An aspartate on the surface of NarL, a nitrate/nitrite response regulator from Bacteroidota, draws packing, a hydrogen bond and a salt bridge from the antibody Fv followed here. Beside it lie strands that mix valine and isoleucine with polar side chains. All structures and binding changes described here are computed predictions, not experimental observations.

The target sequence is: MGVALHANNSHMKNTFYPDFKYPVADLSAYSLAIGVFVISLKSDEIIQFKPKDAISFKMWLEKYNVRNVDEEEC

The starting Fv is: VH: QVQLQQSGPRLVRPSQTLSLTCAISGDSITSRFLKWNWIRQSPSRGLEWLGYTMYSSRWRNDYAVSVKSRITVNPDTSRNQFTLQLNSVTPEDTALYYCARGYFATLADYWGQGTLVTVSS VL: QSALTQPASVSGSPGQSITISCTGTSSDDVGLNVVSWYQQHPDKAPKVLLYYVIRRPSGVSSRFSGSKSGNTASLTISGLQAEDQADYHCSSLAKGNQYVFGGGTKLTVL

Co-folded model of the target and the binder:
């Protein structure tokens, strides 16, 4: 874990996807179930979100490097 | 292949502590997003999730509200196993106990063989 | 604790399709998206059939399928076979990382 992430976390605490109540800085990883994103917060709480535009939301998660656990499934 | 092997005593007296162990093979107890669960089954209550431990930069636990005051789930990384401790048991704790691996949001994709624990005088 | 309701029993004849429901008992806008289904034969540990409502692990027959509508998830078994006679359980993740099970459904194949 790098020390340089502190400054980036400050900006990410104010970065939100429309109608999504968590800033991207709170997000750890996600999995996709039938048009619903199952998301682990950094607190390890699991939340669910159904965006109106799943492609747009997935691209937003990828832009901020939120980990997709489906690609790492054993 | 992931396998979960349970051990522990099958008879426990009321007011004592129930202790069970689950040994993991084919996986590491510290693997990310894995949850190491205890689940029990009785004729009167069916399947009931009790709690888990997981490693995410540190050990975390979540416990079912019904047992939260009496339960502890502890990892043992050196032996790649985890334990259930349930304090102050009563005959209502008589059940078939399972350990199970959860992944991310799923509860139990692999199950131990089960241990029937009887709580009686 | 358990907010999931299943029928106590269902029955069907070989070759038929049957459906087992799993219904949430409280209004929860996100409540049934992480439903798993388990099959349990007598004296055996449960075995996962489906997770995330529709996903089938490797090795599980395509005769088992899942769906969700409103506050009810469903397991459908097509081409019913004698070995499908078992107990079936659903589970889901509730608020506060609380996992809950349905009461279970005994399937009898006539």
């Amino acid at each position: 874990m790098g020390v340089a992430l502190h400054a980036n976390n400050s900006h990410m605490k104010n970065t939100f996807y429309p109608d999504f109540k968590y800033p991207v800085a709170d997000l750890s990883a996600y999995s996709l179930a039938i048009g619903v994103f199952v998301i682990s917060l950094k607190s390890d709480e699991i939340i669910q979100f159904k965006p109106k535009d799943a492609i747009s939301f997935k691209m937003w998660l990828e832009k901020y490097n939120v980990r997709n656990v489906d690609e790492e499934e054993c | 292949q992931v396998q979960l092997q349970q051990s522990g005593p099958r008879l426990v007296r009321p007011s004592q502590t129930l202790s069970l162990t689950c040994a993991i093979s084919g996986d590491s107890i510290t693997s990310r997003f894995l949850k190491w669960n205890w689940i029990r089954q009785s004729p009167s209550r069916g399947l009931e999730w009790l709690g888990y431990t997981m490693y995410s930069s540190r050990w975390r636990n979540d416990y079912a509200v019904s047992v939260k005051s009496r339960i502890t789930v502890n990892p043992d990384t050196s032996r790649n196993q985890f334990t259930l401790q349930l304090n102050s048991v009563t005959p209502e704790d008589t059940a078939l106990y399972y350990c199970a691996r959860g992944y991310f949001a799923t509860l139990a994709d692999y199950w131990g063989q089960g241990t029937l624990v009887t709580v009686s005088s | 604790q358990s907010a999931l309701t299943q029928p106590a029993s269902v029955s069907g004849s070989p070759g038929q399709s049957i459906t087992i429901s799993c219904t949430g008992t409280s209004s929860d806008d996100v409540g049934l998206n992480v439903v798993s289904w388990y099959q349990q034969h007598p004296d055996k540990a449960p075995k996962v059939l489906l997770y995330y409502v529709i996903r089938r692990p490797s090795g599980v027959s395509s005769r088992f399928s899942g769906s969700k509508s409103g506050n009810t998830a469903s397991l459908t078994i097509s081409g019913l076979q004698a070995e499908d006679q078992a107990d079936y359980h659903c589970s889901s993740l509730a608020k506060g990382n609380q996992y809950v099970f349905g009461g279970g459904t005994k399937l009898t194949v006539l």

Numbering runs sequentially along each chain and follows no antibody convention. The aspartate is target Asp44, met at the start by heavy-chain Met54, Ser56 and Arg60. Heavy-chain Phe104 lies across target Ala29, Tyr30, Ser31, Val38, Ser40 and Val69, while the light chain covers the region around target Ile34, Ile46 and Gln48. Each round modifies the baseline, meaning the best design so far.

In round 1, light-chain V53S in CDR-L2 is predicted to leave the binder about as potent as the baseline. Valine packs against target Ile34, which the smaller, polar serine only grazes. That hydrophobic contact seems to count for little by itself, and the baseline stands.

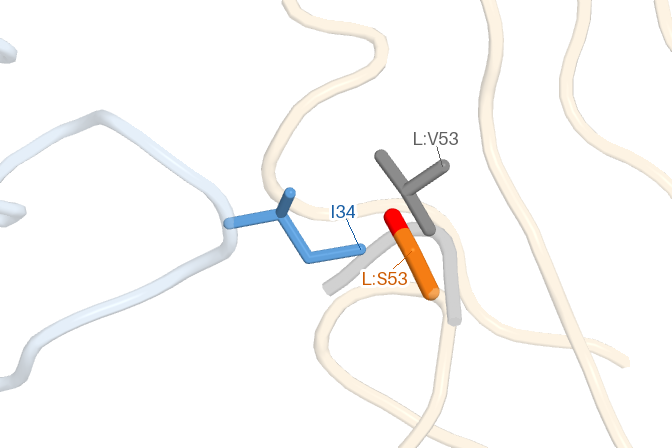
Light-chain V53S beside target Ile34, with the old side chain gray, the new one orange and the target blue. These views use one predicted model apiece and draw its polar contacts as dashes; the description keeps to bonds found in a majority of the models.

In round 2, light-chain V30D in CDR-L1 binds about as well as the baseline in the prediction. Valine has no lasting contact, whereas aspartate hydrogen-bonds to target Gln48 through its backbone. The new charge itself finds no partner, and the swap is not kept.

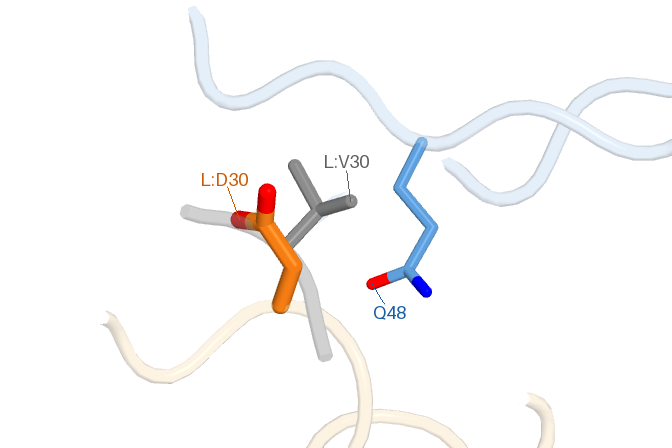
Light-chain V30D with target Gln48.

What round 3's heavy-chain R32S/F104H with light-chain Y52I does to predicted binding is leave it roughly as is. Heavy-chain Ser32 gives up a hydrogen bond to target Ser28 but removes a positive charge from beside target Arg67. Heavy-chain His104 keeps much of phenylalanine's packing and adds hydrogen bonds to target Ser31, Ser40 and the Val38 backbone. Light-chain Ile52 keeps target Ala33 but loses Ser31. Gains and losses may cancel, and nothing is carried forward.

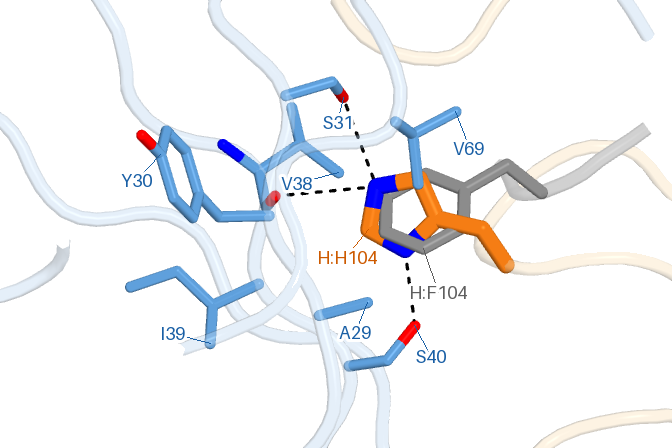
Heavy-chain F104H among target residues including Tyr30, Ser31, Val38, Ser40 and Val69.

Round 4 alters the binder by heavy-chain Y103N and light-chain N33S. Its predicted grip loosens. In the baseline, the CDR-H3 tyrosine brushes target Val69 and Glu72, and the CDR-L1 asparagine rests on target Val36 and hydrogen-bonds to Gln48. Shorter side chains may fail to reach these partners, but the variant has no reliable structure to confirm this.

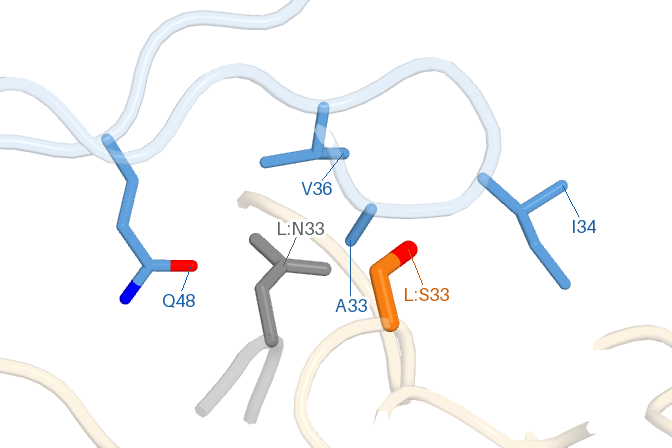
Light-chain N33S near target Ala33, Ile34, Val36 and Gln48.

Round 5 concerns light-chain N97S in CDR-L3: predicted binding holds. Asparagine only skims target Asp44, Glu45 and Ile46, and serine makes no steady contact, so there is apparently little to lose in this baseline. Asparagine stays.

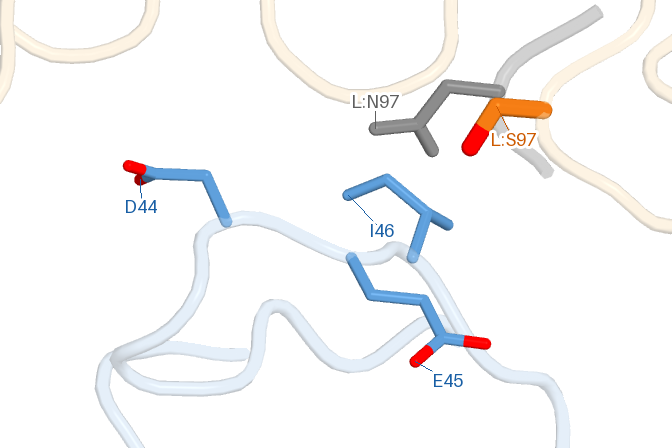
Light-chain N97S beside target Asp44, Glu45 and Ile46.

In round 6, the variant with heavy-chain F104T and light-chain Y51N/I54W is predicted to be much the weaker binder. It cannot be placed with confidence. Threonine is probably too small to cover the patch under the CDR-H3 phenylalanine. However, light-chain Ile54, which leans on target Ile34, also changes, as does framework Tyr51, which has no steady target contact, so the blame cannot be divided.

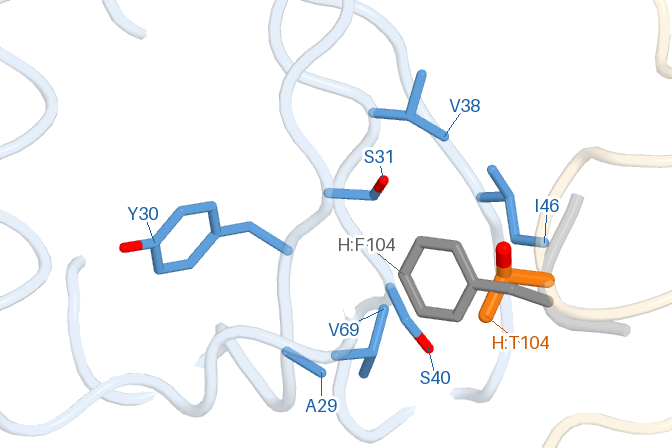
Heavy-chain F104T with target residues including Tyr30, Val38, Ile46 and Val69.

In round 7, light-chain V34Q is expected to render the binder less potent than the baseline. This CDR-L1 valine makes only glancing contact with target Val38 and Gln48. A longer polar side chain may fit poorly there, though the variant's placement is uncertain.

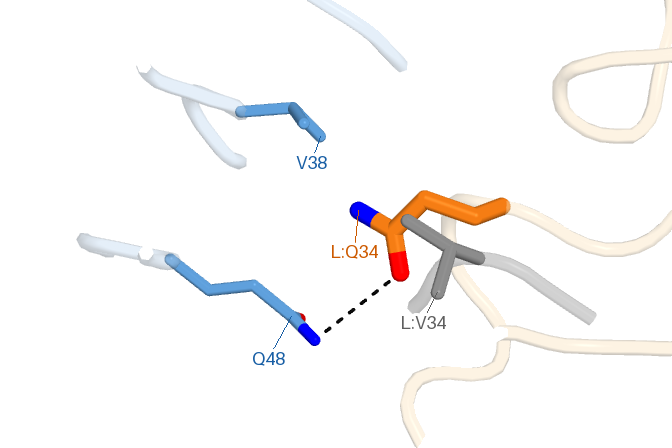
Light-chain V34Q near target Val38 and Gln48.

In round 8, heavy-chain D109E is computed to bind better than the baseline. Neither aspartate nor glutamate at this CDR-H3 position touches the target steadily. Elsewhere, light-chain Asn97 gains hydrogen bonds to the backbone of target Asp44 and Ile46, suggesting an indirect effect on how the Fv sits. The swap joins the baseline.

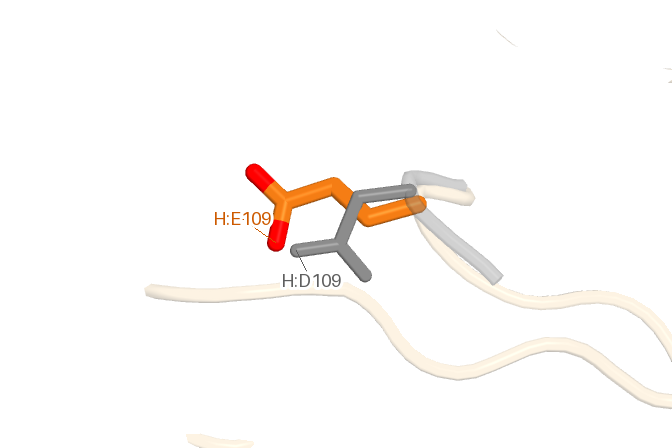
Heavy-chain D109E, with no target residue near enough to draw.

What round 9's heavy-chain F104M with light-chain Y52A/N97K does to predicted binding is weaken it sharply. No dependable complex emerges. The swaps remove the heavy-chain ring spread over target Tyr30, Val38 and their neighbours, the light-chain ring against target Ser31 and Ala33, and the asparagine that now bonds to the target backbone. Any of these losses could matter.

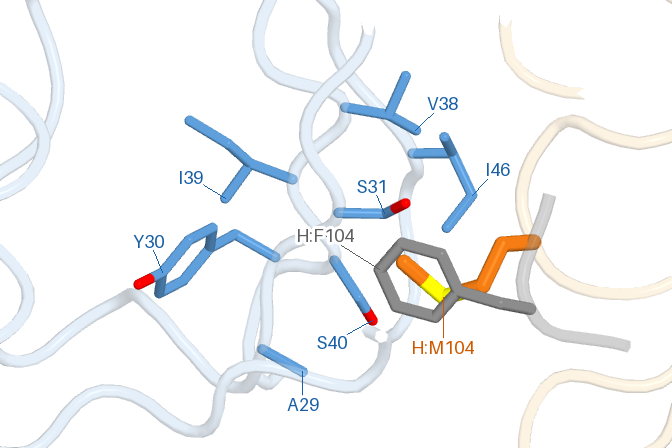
Heavy-chain F104M among target residues including Tyr30, Ser31, Val38 and Ile46.

Round 10 alters CDR-H3 by heavy-chain A105W. The modelled grip loosens greatly. Alanine lightly touches target Val38 and Ile46, and the tryptophan variant has no trustworthy bound arrangement. Crowding is the likely cause, since a light contact need not mean there is room to spare.

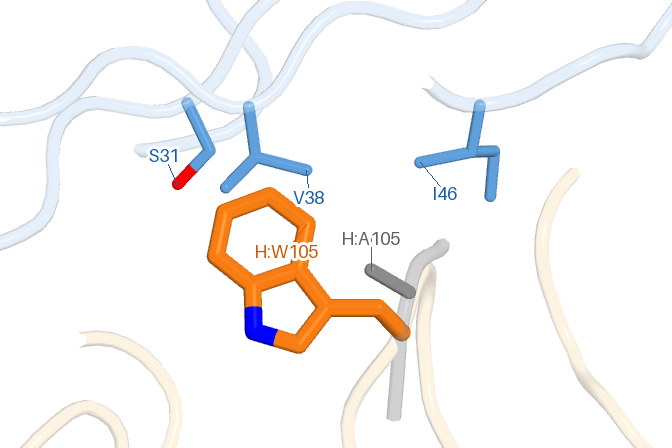
Heavy-chain A105W near target Ser31, Val38 and Ile46.

Round 11 turns to light-chain N33F/Y52S: predicted binding worsens. Light-chain Phe33 packs against target Gln48 but cannot hydrogen-bond to it as asparagine does, and it loses target Val36. Light-chain Ser52 scarcely reaches target Ala33, where tyrosine covers both Ala33 and Ser31. Light-chain Asn97 also loses its bond to target Asp44, so several losses probably add up.

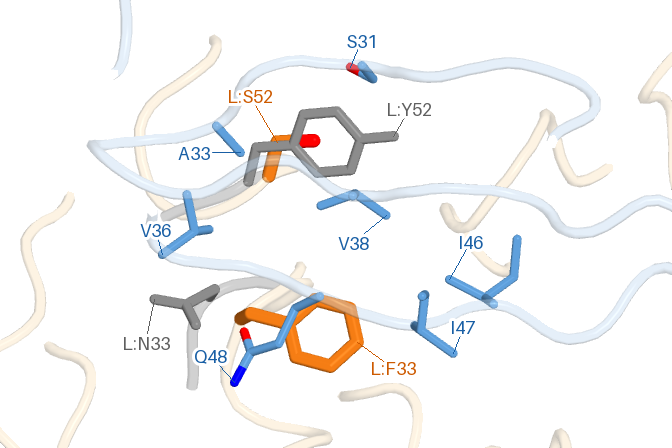
Light-chain N33F/Y52S with target residues including Ser31, Ala33, Val36 and Gln48.

In round 12, the light-chain G31W variant is predicted to be the stronger binder. Glycine in CDR-L1 offers no steady contact, while tryptophan lies along target Ile46, Ile47 and Gln48. Its broad ring probably buries a largely hydrophobic stretch of strand. The swap is carried forward.

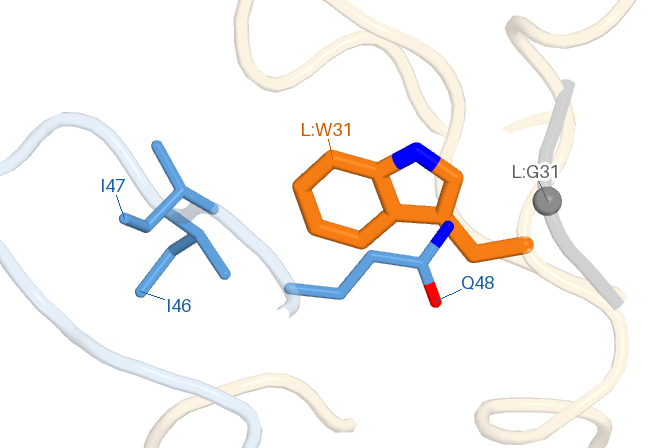
Light-chain G31W with target Ile46, Ile47 and Gln48.

In round 13, heavy-chain F33Y with light-chain N33Q is predicted to render the binder less potent. The CDR-H1 tyrosine keeps phenylalanine's packing against target Ala29, Arg67 and Val69 and adds a hydrogen bond to Arg67. Light-chain Asn33 by now bonds to the backbone of target Ala33 and Ile34. The longer glutamine bonds to target Gln48 instead, and light-chain Ile54 loses its packing against target Ile34. These light-chain losses may outweigh the gain, though neither swap is tested alone.

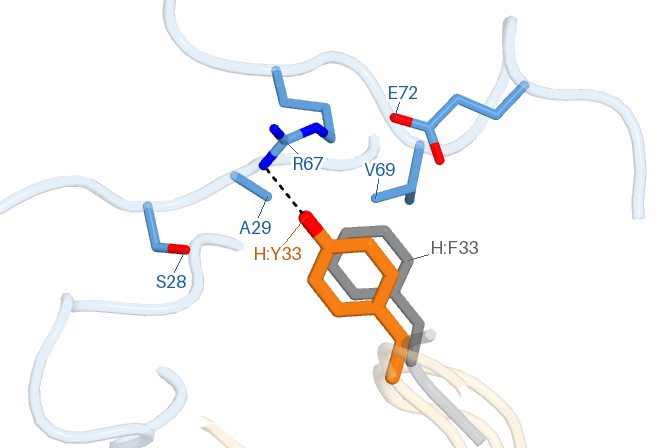
Heavy-chain F33Y near target Ser28, Ala29, Arg67, Val69 and Glu72.

In round 14, light-chain N97R binds far worse than the baseline in the prediction. Asparagine's hydrogen bonds to the backbone of target Asp44 and Ile46 disappear, and arginine finds no stable partner despite the nearby acidic residues. The harmless serine swap came before those bonds formed, so their loss, arginine's bulk, or both may explain the difference.

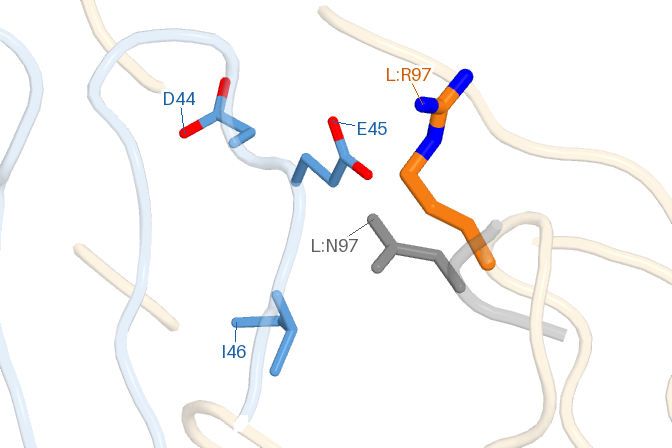
Light-chain N97R beside target Asp44, Glu45 and Ile46.

What round 15's heavy-chain M54L/T106R does to predicted binding is strengthen it. The CDR-H2 methionine no longer contacts the target steadily in this baseline, and leucine restores packing against target Asp44. Heavy-chain position 106 has no steady contact before or after. Heavy-chain Arg60 gains packing against target Ser43, while light-chain Tyr52 gains a hydrogen bond to target Ser31 and packing against Leu32. The interface may be settling more closely, and both swaps enter the baseline together.

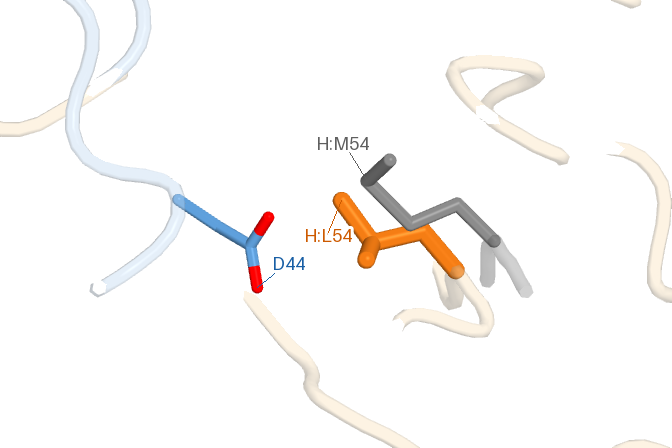
Heavy-chain M54L beside target Asp44.

Round 16 alters the binder by light-chain W31F/V34T/I54T. Its predicted grip tightens. On the light chain, Phe31 keeps target Ile47 and Gln48 but gives up Ile46, Thr34 grazes target Val38 as valine does, and Thr54 has less contact with target Ile34 than isoleucine has. These contacts do not explain the gain. All three swaps are kept.

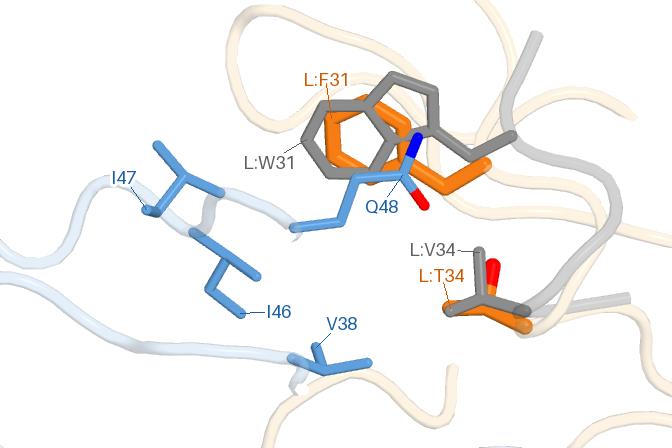
Light-chain W31F/V34T with target Val38, Ile46, Ile47 and Gln48.

Round 17 brings heavy-chain R32E/R60W: predicted binding holds. Glutamate in CDR-H1 replaces a like-charge pairing with a salt bridge to target Arg67. Tryptophan in CDR-H2 still packs against target Ser43 and Asp44 but forfeits arginine's hydrogen bond and salt bridge. Target Asp44 also loses its bond to heavy-chain Ser56 and now sits near negatively charged heavy-chain Asp62. One change plausibly offsets the other, and the baseline stands.

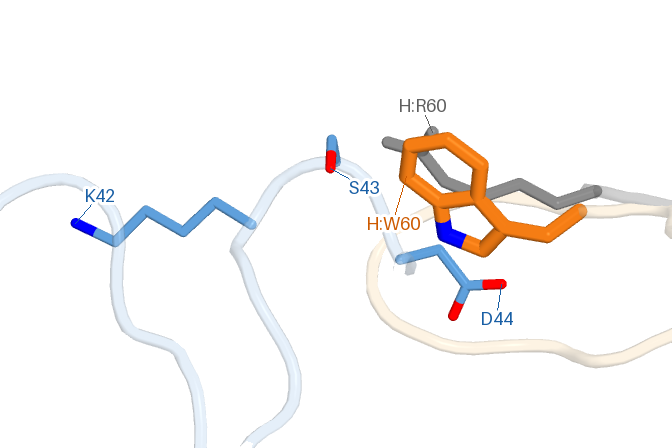
Heavy-chain R60W near target Lys42, Ser43 and Asp44.

In round 18, the light-chain F31H/T34Y variant is predicted to be by far the weaker binder, and its position on the target is unresolved. Histidine puts a more polar ring where phenylalanine meets target Ile47 and Gln48. Tyrosine adds bulk where threonine just reaches target Val38, which, like the earlier glutamine result, suggests limited space.

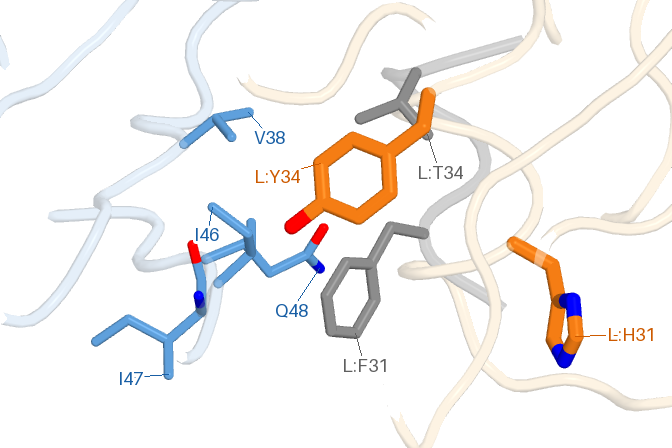
Light-chain F31H/T34Y with target Val38, Ile46, Ile47 and Gln48.

The best design overall is the baseline from round 16, predicted to bind far better than the start. It carries heavy-chain M54L/T106R/D109E and light-chain G31F/V34T/I54T, and its interface is modelled with confidence.

Its sequence is: VH: QVQLQQSGPRLVRPSQTLSLTCAISGDSITSRFLKWNWIRQSPSRGLEWLGYTLYSSRWRNDYAVSVKSRITVNPDTSRNQFTLQLNSVTPEDTALYYCARGYFARLAEYWGQGTLVTVSS VL: QSALTQPASVSGSPGQSITISCTGTSSDDVFLNTVSWYQQHPDKAPKVLLYYVTRRPSGVSSRFSGSKSGNTASLTISGLQAEDQADYHCSSLAKGNQYVFGGGTKLTVL

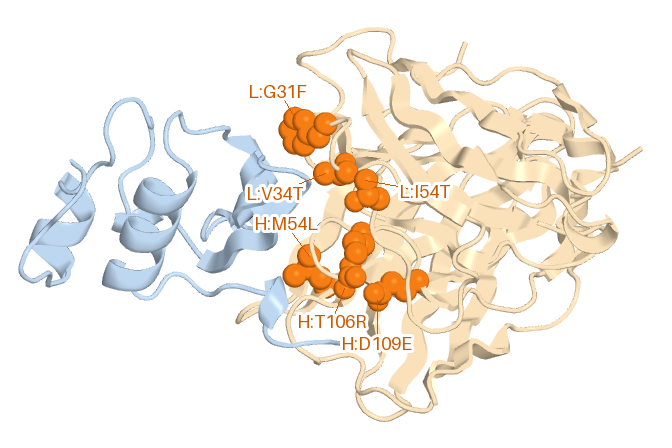
The whole final complex, with the target pale blue, the binder pale orange and side chains that differ from the start as orange spheres.

Against this target, the predictions favor aromatic rings over the strands: heavy-chain Phe104 on the patch around target Tyr30 and Val38, light-chain Tyr52 on target Ser31 and Ala33, and phenylalanine or tryptophan at light-chain position 31 on target Ile47 and Gln48. Of these, only the tryptophan is tested alone, and histidine at heavy-chain 104 with isoleucine at light-chain 52 is tolerated in one combination. Heavy-chain Phe33 adds cover over target Ala29, Arg67 and Val69.

For polar contacts, they favor short amides, with light-chain Asn33 and Asn97 bonding to the target backbone, and they keep heavy-chain Leu54, Ser56 and Arg60 around target Asp44 to supply packing, a hydroxyl and a positive charge. They also favor heavy-chain Glu109, although it has no steady target contact.

The predictions disfavor large side chains at heavy-chain 105 and light-chain 34, both near target Val38, and long basic ones at light-chain 97. Combinations that replace light-chain Asn33 or remove the ring from heavy-chain 104 are likewise predicted to weaken binding.